The binder covered a patch of beta strands on its target, a DUF995 domain-containing protein from Paracoccaceae, along with a short loop and the target's C-terminal end. The strands presented aromatic and aliphatic side chains, while the loop and the chain end offered backbone groups for hydrogen bonding.

Target sequence: MRRLVMLCMVWPGLALAESGPPPGGWETLSGGQIADALTSRVVVFPEGVAQYFLDDGRTVRAGGWGEWSVDDNRYCESWSGKRPICAEVDSDGTGLRFREDSGFVRAGRYGDL

Starting design, a 90-residue minibinder: GNEFYSELVVEEDENGYFYFVVRIRVIIDGVVKRYVLAAPPSKHPEKKLKKLVKRIEKILREVKKKDKKLYRKGKNIIDRNVEEAKAKIQ

Predicted complex (target, then binder):
Amino acid sequence: MRRLVMLCMVWPGLALAESGPPPGGWETLSGGQIADALTSRVVVFPEGVAQYFLDDGRTVRAGGWGEWSVDDNRYCESWSGKRPICAEVDSDGTGLRFREDSGFVRAGRYGDL
Amino acid sequence: GNEFYSELVVEEDENGYFYFVVRIRVIIDGVVKRYVLAAPPSKHPEKKLKKLVKRIEKILREVKKKDKKLYRKGKNIIDRNVEEAKAKIQ
Repeated sequence: MRRLVMLCMVWPGLALAESGPPPGGWETLSGGQIADALTSRVVVFPEGVAQYFLDDGRTVRAGGWGEWSVDDNRYCESWSGKRPICAEVDSDGTGLRFREDSGFVRAGRYGDL
Repeated sequence: GNEFYSELVVEEDENGYFYFVVRIRVIIDGVVKRYVLAAPPSKHPEKKLKKLVKRIEKILREVKKKDKKLYRKGKNIIDRNVEEAKAKIQ
């Protein structure tokens, strides 16, 4: 009897592909990856400005409270009921770049423990 | 080893009202769990801090189920951070 089952066992190390930082530097995140990268995290931007991402869709920055969400592989935030600002997100494992639809880019690094 | 880390930040909004943000990172048996909790700006920051502490206590109870020694360390850290926060809002 031939060894048949190996068809779906070719990649038994599927889980290991997610264990390290992205190879080759910066990668654009999918919606699920954005949610995983931000939920319950702190990102520090230039001038030491920290932004906190809560797991209930709230975000806090410089004394302001806003909302954040992920839609269609894009990060969106809104402040004080204003029009949402949406962005694609890149990561290199320790840094994040938010490339806004306007063309504005802001970059930060994780600031949590 | 198993680790418990936390910081409590006390800030003022543009109106001078205090609010709080807490960061918690727990490592048990290599599994990392992170929490970011916040209490909104308020005329009654003492009450908001008290409610925030009750949410933190739920996290500490989950730690206690898995590692009583780590629970004791984590509670000491939280108690110190809360006392510092109380001093700042006086």

The starting design faced the target with a three-stranded sheet. Binder Val21, Arg23 and Val36 gathered around target Tyr52. To one side, binder Tyr19 met target Gly63, and binder Ala38, Pro40 and Pro41 rested on target Trp65. To the other, binder Tyr5, Arg25 and Arg34 reached the target's last residues, Asp112 and Leu113.

All structures here were computed rather than measured, and each change in binding reflects how a structure prediction model rated that variant's interface. Each candidate was made from the current lead, the best design up to that point, and compared with it.

## Candidate 1: position 36

Val36Glu, in the binder's third strand, was predicted to bind far more weakly than the starting design. The valine had sat among target Ser40, Arg41, Tyr52 and Leu54, and with glutamate there the binder could not be placed reliably. The likely cost was burying a charge against the tyrosine and leucine, which the nearby arginine apparently could not offset.

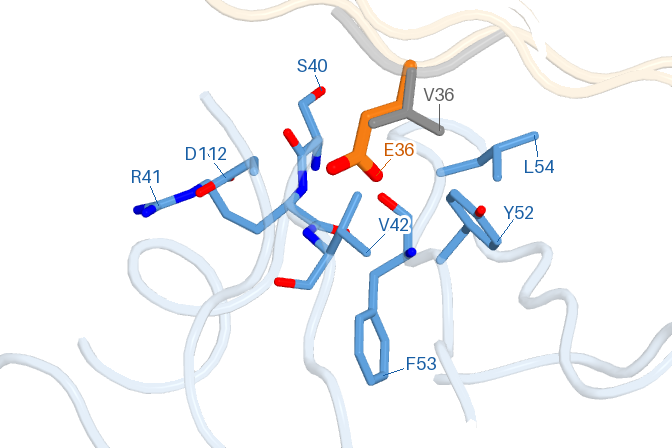
Val36Glu laid onto the earlier design's pose, with the old side chain in gray, the new one in orange and target residues including Ser40, Arg41, Tyr52 and Leu54 in blue. The close-ups each come from a single predicted structure, whose polar contacts are dashed; the text counts only contacts that most of the models share.

## Candidate 2: position 25

Arg25Ile, in the second strand, left predicted binding about the same. The arginine had lain against target Leu113 and hydrogen bonded to its backbone, whereas isoleucine leaned on target Asp112. Binder Arg34 gained a hydrogen bond to the Asp112 backbone, and binder Arg23 lost touch with target Val42. These shifts may have roughly cancelled, and the starting design remained the current lead.

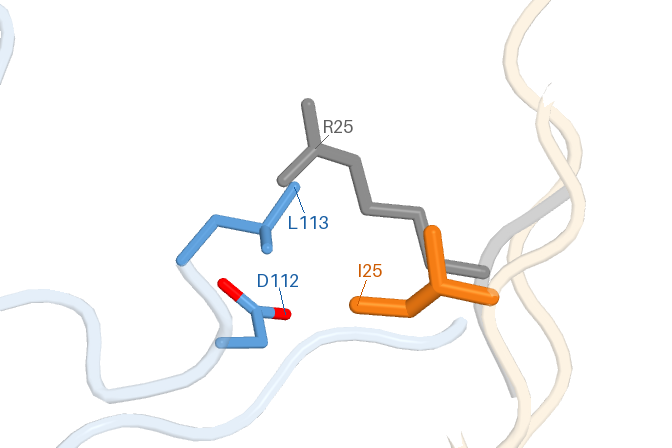
Arg25Ile beside target Asp112 and Leu113.

## Candidate 3: position 23

With Arg23Ala, also in the second strand, the design was predicted to bind far more tightly, and it became the current lead. The arginine had contacted target Val42 and Tyr52 and hydrogen bonded to the backbone of target Gly111, while alanine only grazed Val42. Lost contacts alone do not explain a gain. Possibly the long, charged side chain had crowded a largely nonpolar spot, and a methyl group let the sheet settle more comfortably.

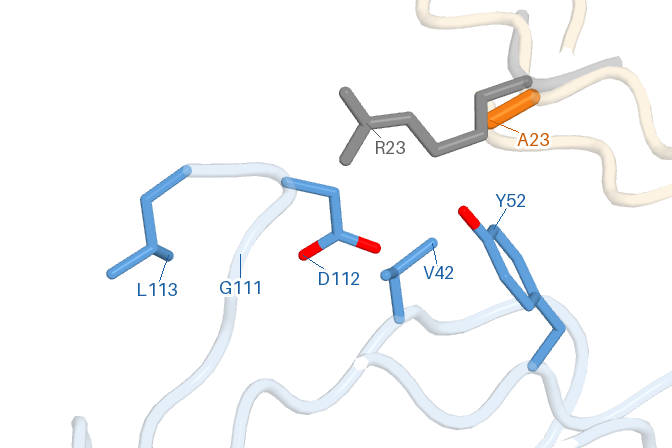
Arg23Ala with target Val42, Tyr52 and Gly111 through Leu113.

## Candidate 4: position 36

The Val36Ser candidate was predicted to bind much more weakly than the current lead. Serine touched target Ser40 and hydrogen bonded to its backbone, but gave up the valine's packing against target Arg41, Tyr52 and Leu54. Binder Arg55 also no longer sat near the like charge of target Arg58. Neither that relief nor the new hydrogen bond seemed to make up for the missing nonpolar bulk.

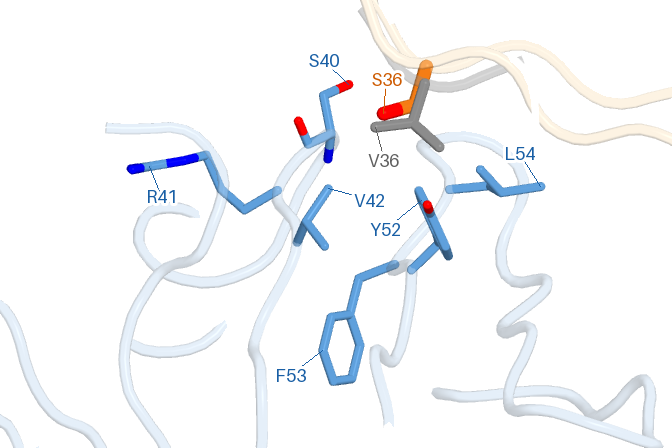
Val36Ser among target Ser40, Arg41, Tyr52 and Leu54.

## Candidate 5: positions 19 and 21

Tyr19His+Val21Leu changed two neighbors on the second strand, and predicted binding became far weaker. In the current lead, Tyr19 lay across target Val60, Gly63 and Trp65 with a hydrogen bond to the Gly63 backbone, and Val21 met target Tyr52 and Val60. The variant gave no trustworthy arrangement from which to read new contacts. Histidine may have been too short, or leucine too large, but their effects could not be separated.

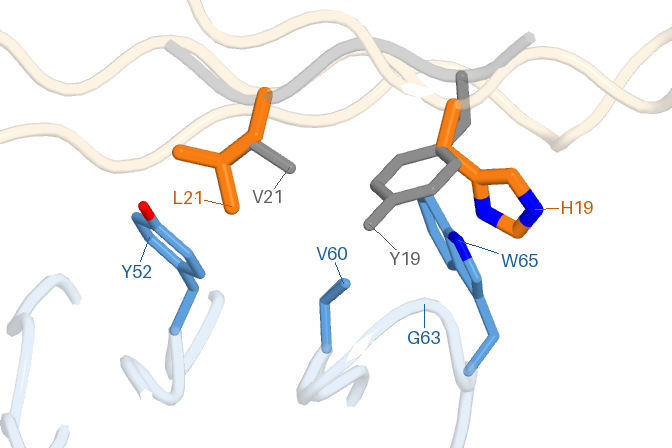
Tyr19His+Val21Leu laid onto the earlier design's pose, with target Tyr52, Val60, Gly63 and Trp65.

## Candidate 6: positions 34 and 36

Arg34Glu+Val36Met, both in the third strand, was predicted to bind far more weakly. Arg34 had formed a salt bridge and a backbone hydrogen bond with target Asp112, while resting against the similarly charged target Arg41. Val36 had filled its usual place by target Tyr52 and Leu54. The variant's position on the target was uncertain. Glutamate might have repelled Asp112, and methionine might have overfilled the valine's space, so either edit could have been responsible.

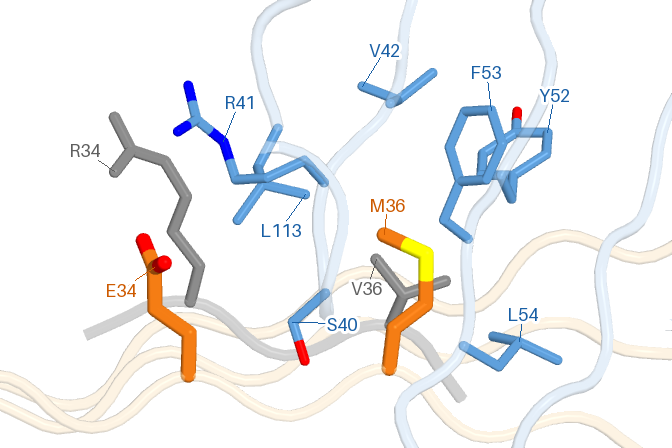
Arg34Glu+Val36Met with target Ser40, Arg41, Tyr52, Leu54 and Leu113.

## Candidate 7: positions 25 and 38

For Arg25Met+Ala38Ser, the prediction was much weaker binding. Arg25 had hydrogen bonded to the backbone of target Asp112 and Leu113, whereas methionine only brushed Asp112. In the third strand, Ser38 sat against target Trp65 as the alanine had. Placing a hydroxyl against that ring may have been costly, but this pair could not distinguish that from the loss of hydrogen bonding at position 25.

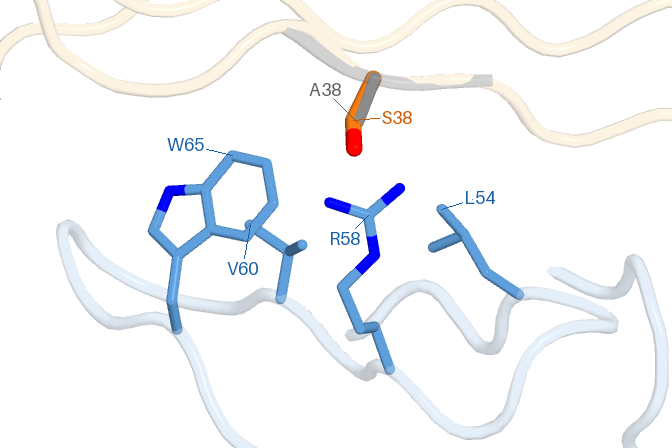
Ala38Ser, with the old binder laid onto the new pose, near target Leu54, Arg58, Val60 and Trp65.

## Candidate 8: positions 25 and 38

Arg25Lys+Ala38Gly was predicted to bind more tightly, and both edits joined Arg23Ala in the current lead. Lysine preserved the hydrogen bonds to the backbone of target Asp112 and Leu113. Glycine exchanged the alanine's packing on target Trp65 for faint contact with target Leu54, Arg58 and Trp65, and binder Glu7 gained a hydrogen bond to target Tyr52. Removing the methyl group may have let the sheet adjust, although neither edit was tested alone.

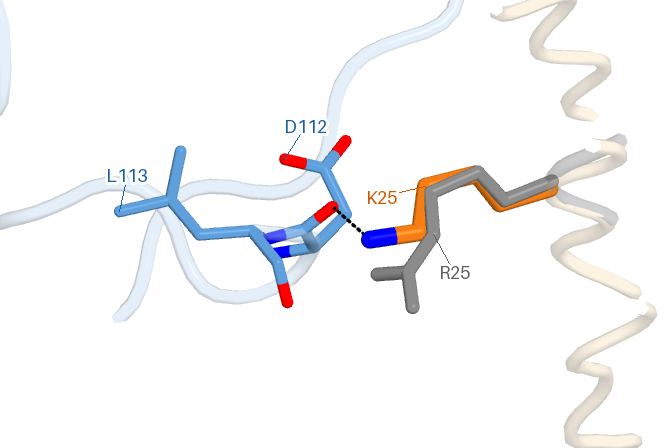
Arg25Lys next to target Asp112 and Leu113.

## Candidate 9: position 21

Val21Ser weakened predicted binding sharply. Serine still reached target Tyr52 but lost the valine's contact with target Val60. Elsewhere, binder Tyr19 stopped packing against target Gly63, and binder Lys25 lost its hydrogen bond to the backbone of target Asp112. A compact nonpolar side chain spanning Tyr52 and Val60 therefore appeared to steady the second strand along its length.

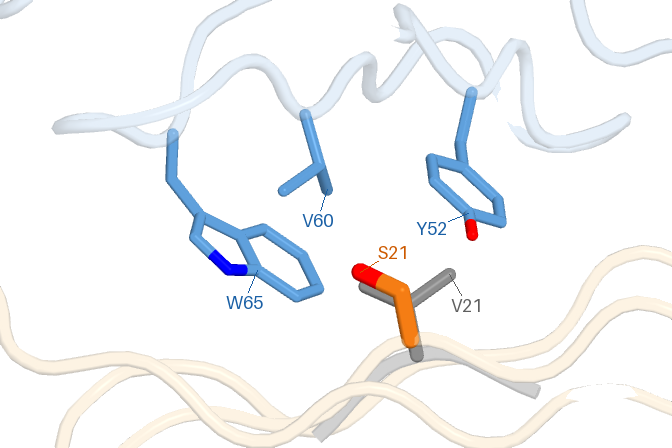
Val21Ser facing target Tyr52, Val60 and Trp65.

## Candidate 10: position 25

The design carrying Lys25Trp was predicted to bind about as tightly as the current lead, so lysine stayed. Tryptophan lay against target Asp112 and kept the hydrogen bond to its backbone, but not the one to target Leu113. Binder Val9 and Ala23 both gained contact with target Tyr52. That so large a ring could be accommodated suggested open space around the target's chain end.

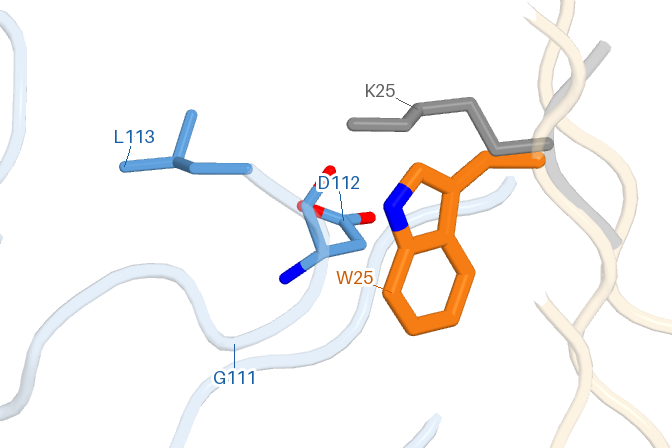
Lys25Trp alongside target Gly111, Asp112 and Leu113.

## Candidate 11: position 11

Glu11Tyr, in the first strand, was predicted to bind more tightly and was carried forward. The glutamate had made no consistent contact with the target, whereas tyrosine lay over target Val60, Arg61 and Ala62. Binder Tyr5 and Glu7 also gained packing against target Leu113, and Glu7 against target Tyr52. In exchange, binder Tyr19 lost its packing on target Gly63, and binder Arg34 its salt bridge with target Asp112. The ring probably helped by extending the covered surface to where the target's strand turned into a loop.

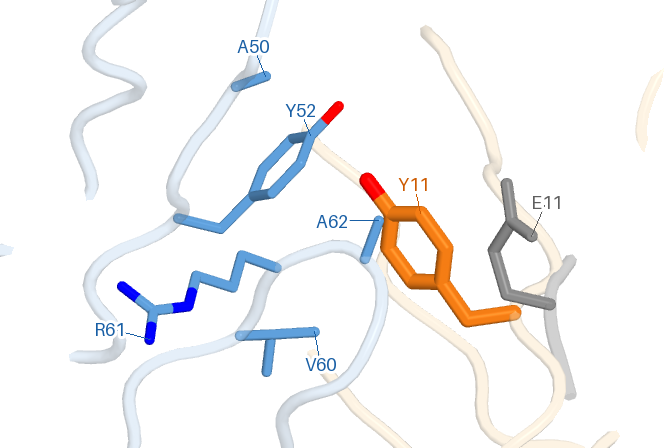
Glu11Tyr with target Ala50, Tyr52, Val60, Arg61 and Ala62.

## Candidate 12: position 5

Tyr5Val, in the first strand, made no clear difference to predicted binding and was not kept. Valine rested on target Leu113 just as tyrosine had. A modest nonpolar side chain seemed sufficient for this contact, with no evident need for the ring or its hydroxyl.

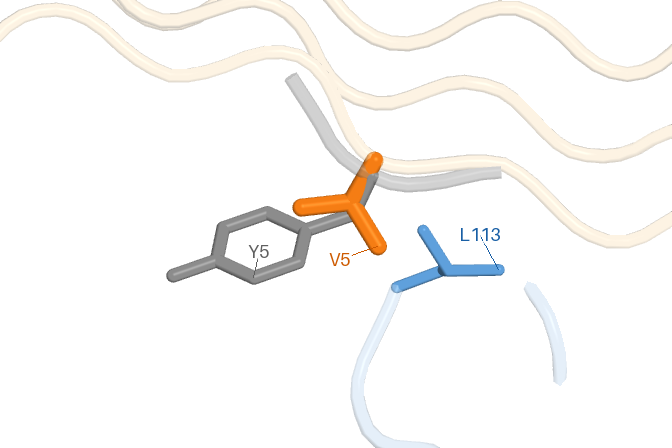
Tyr5Val beside target Leu113.

## Candidate 13: position 37

After Leu37Lys, in the third strand, predicted binding was essentially unchanged, and leucine was retained. The leucine had only skimmed target Leu54, while lysine formed a salt bridge with target Asp55. Charged groups give up favorable interactions with water when they pair, which may be why the new bridge brought no clear benefit.

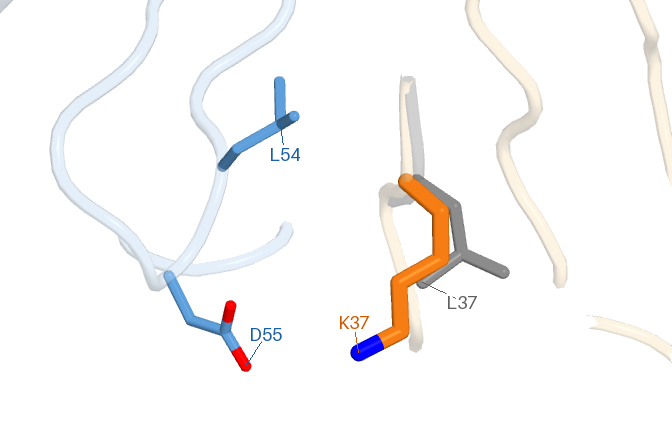
Leu37Lys near target Leu54 and Asp55.

## Candidate 14: position 25

Lys25Met was predicted to bind on a par with the current lead and was not adopted. Lysine had hydrogen bonded to the backbone of target Asp112 and pressed on target Leu113, but methionine scarcely reached either. Binder Glu7 and Ala23 lost contact with Leu113, while binder Arg34 regained its salt bridge with Asp112. This tolerance for methionine pointed to Ala38Ser as the likelier problem in candidate 7, though the surrounding sequence had since changed.

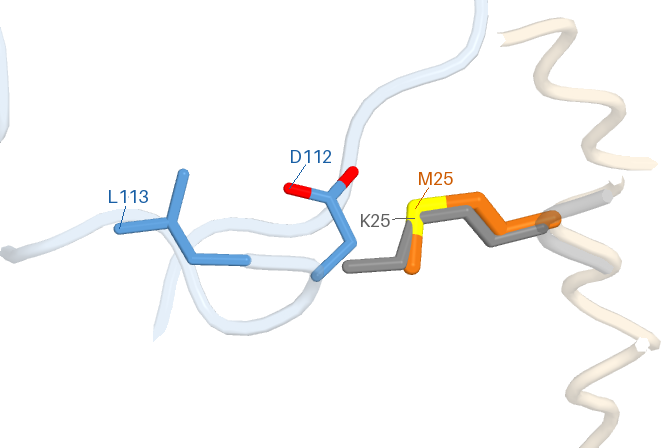
Lys25Met with target Asp112 and Leu113.

## Candidate 15: positions 19 and 39

With Tyr19Glu+Ala39Ile, the design was predicted to bind more weakly. Tyr19 had covered target Val60, Gly64 and Trp65 and hydrogen bonded to the backbone of target Arg61, Gly63 and Gly64. Glutamate engaged only Trp65, through packing and a hydrogen bond. Position 39, in the third strand, made only glancing contact with Trp65 as either alanine or isoleucine. The contacts made the loss of tyrosine the more plausible cause, but no candidate isolated it.

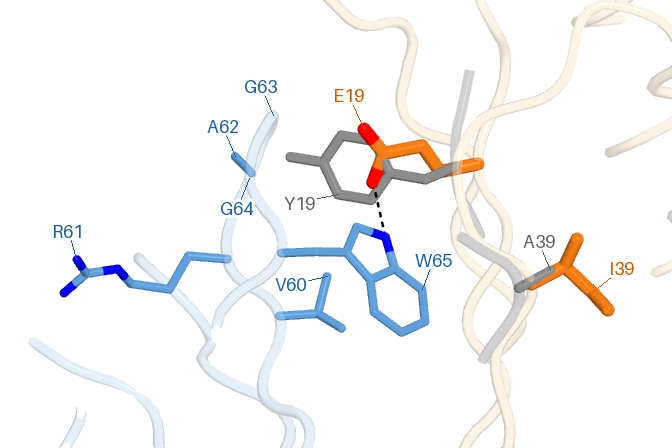
Tyr19Glu+Ala39Ile along the target segment from Val60 to Trp65.

## Candidate 16: positions 9 and 45

Val9Arg+Pro45Ala left predicted binding roughly where it was, and neither edit was kept. Position 9, in the first strand, just grazed target Tyr52 before and after, and position 45, in the first helix, made no lasting target contact in either form. Binder Arg34 recovered its salt bridge with target Asp112, while binder Glu7 lost packing on target Tyr52 and Leu113, and binder Ala23 on Leu113. Both edited positions seemed peripheral to the interface.

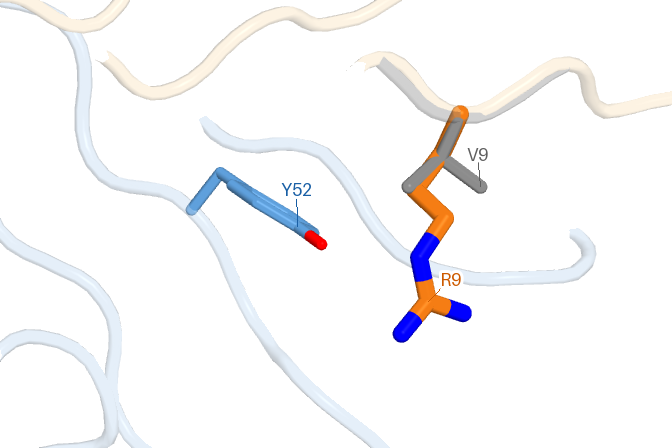
Val9Arg near target Tyr52.

## The final design

The best design overall was candidate 11, which carried Glu11Tyr+Arg23Ala+Arg25Lys+Ala38Gly and was predicted to bind far more tightly than the starting design. Its interface was modelled with confidence.

Final sequence: GNEFYSELVVYEDENGYFYFVVAIKVIIDGVVKRYVLGAPPSKHPEKKLKKLVKRIEKILREVKKKDKKLYRKGKNIIDRNVEEAKAKIQ

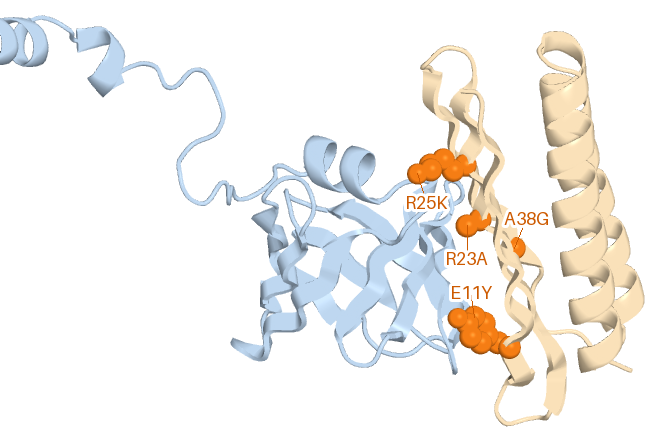
The whole final complex, with the target in pale blue, the binder in pale orange and the side chains that differ from the start as orange spheres.

## What this target wants from a binder

The predictions favored compact nonpolar side chains around target Tyr52: valine at binder positions 21 and 36, and alanine rather than arginine at 23. They also favored aromatic cover over the target stretch from Val60 to Trp65. Binder Tyr11 improved predicted binding as a single edit, while the case for binder Tyr19 rested on its hydrogen bonds to the loop backbone and on paired edits. Binder Pro40 and Pro41 on target Trp65, and binder Glu7 on target Tyr52, were part of the final interface but were never varied.

The edges were more forgiving. Binder position 25 accepted charged, aliphatic and aromatic side chains, position 5 accepted valine, and an added salt bridge at 37 made no clear difference. Glycine at 38 was favored, though only tested together with lysine at 25.

The predictions argued most clearly against serine at binder position 21, serine or glutamate at 36, and arginine at 23. With the lesser certainty of paired edits, they also argued against serine at 38, replacing Tyr19, and combining a charge reversal at 34 with a longer side chain at 36.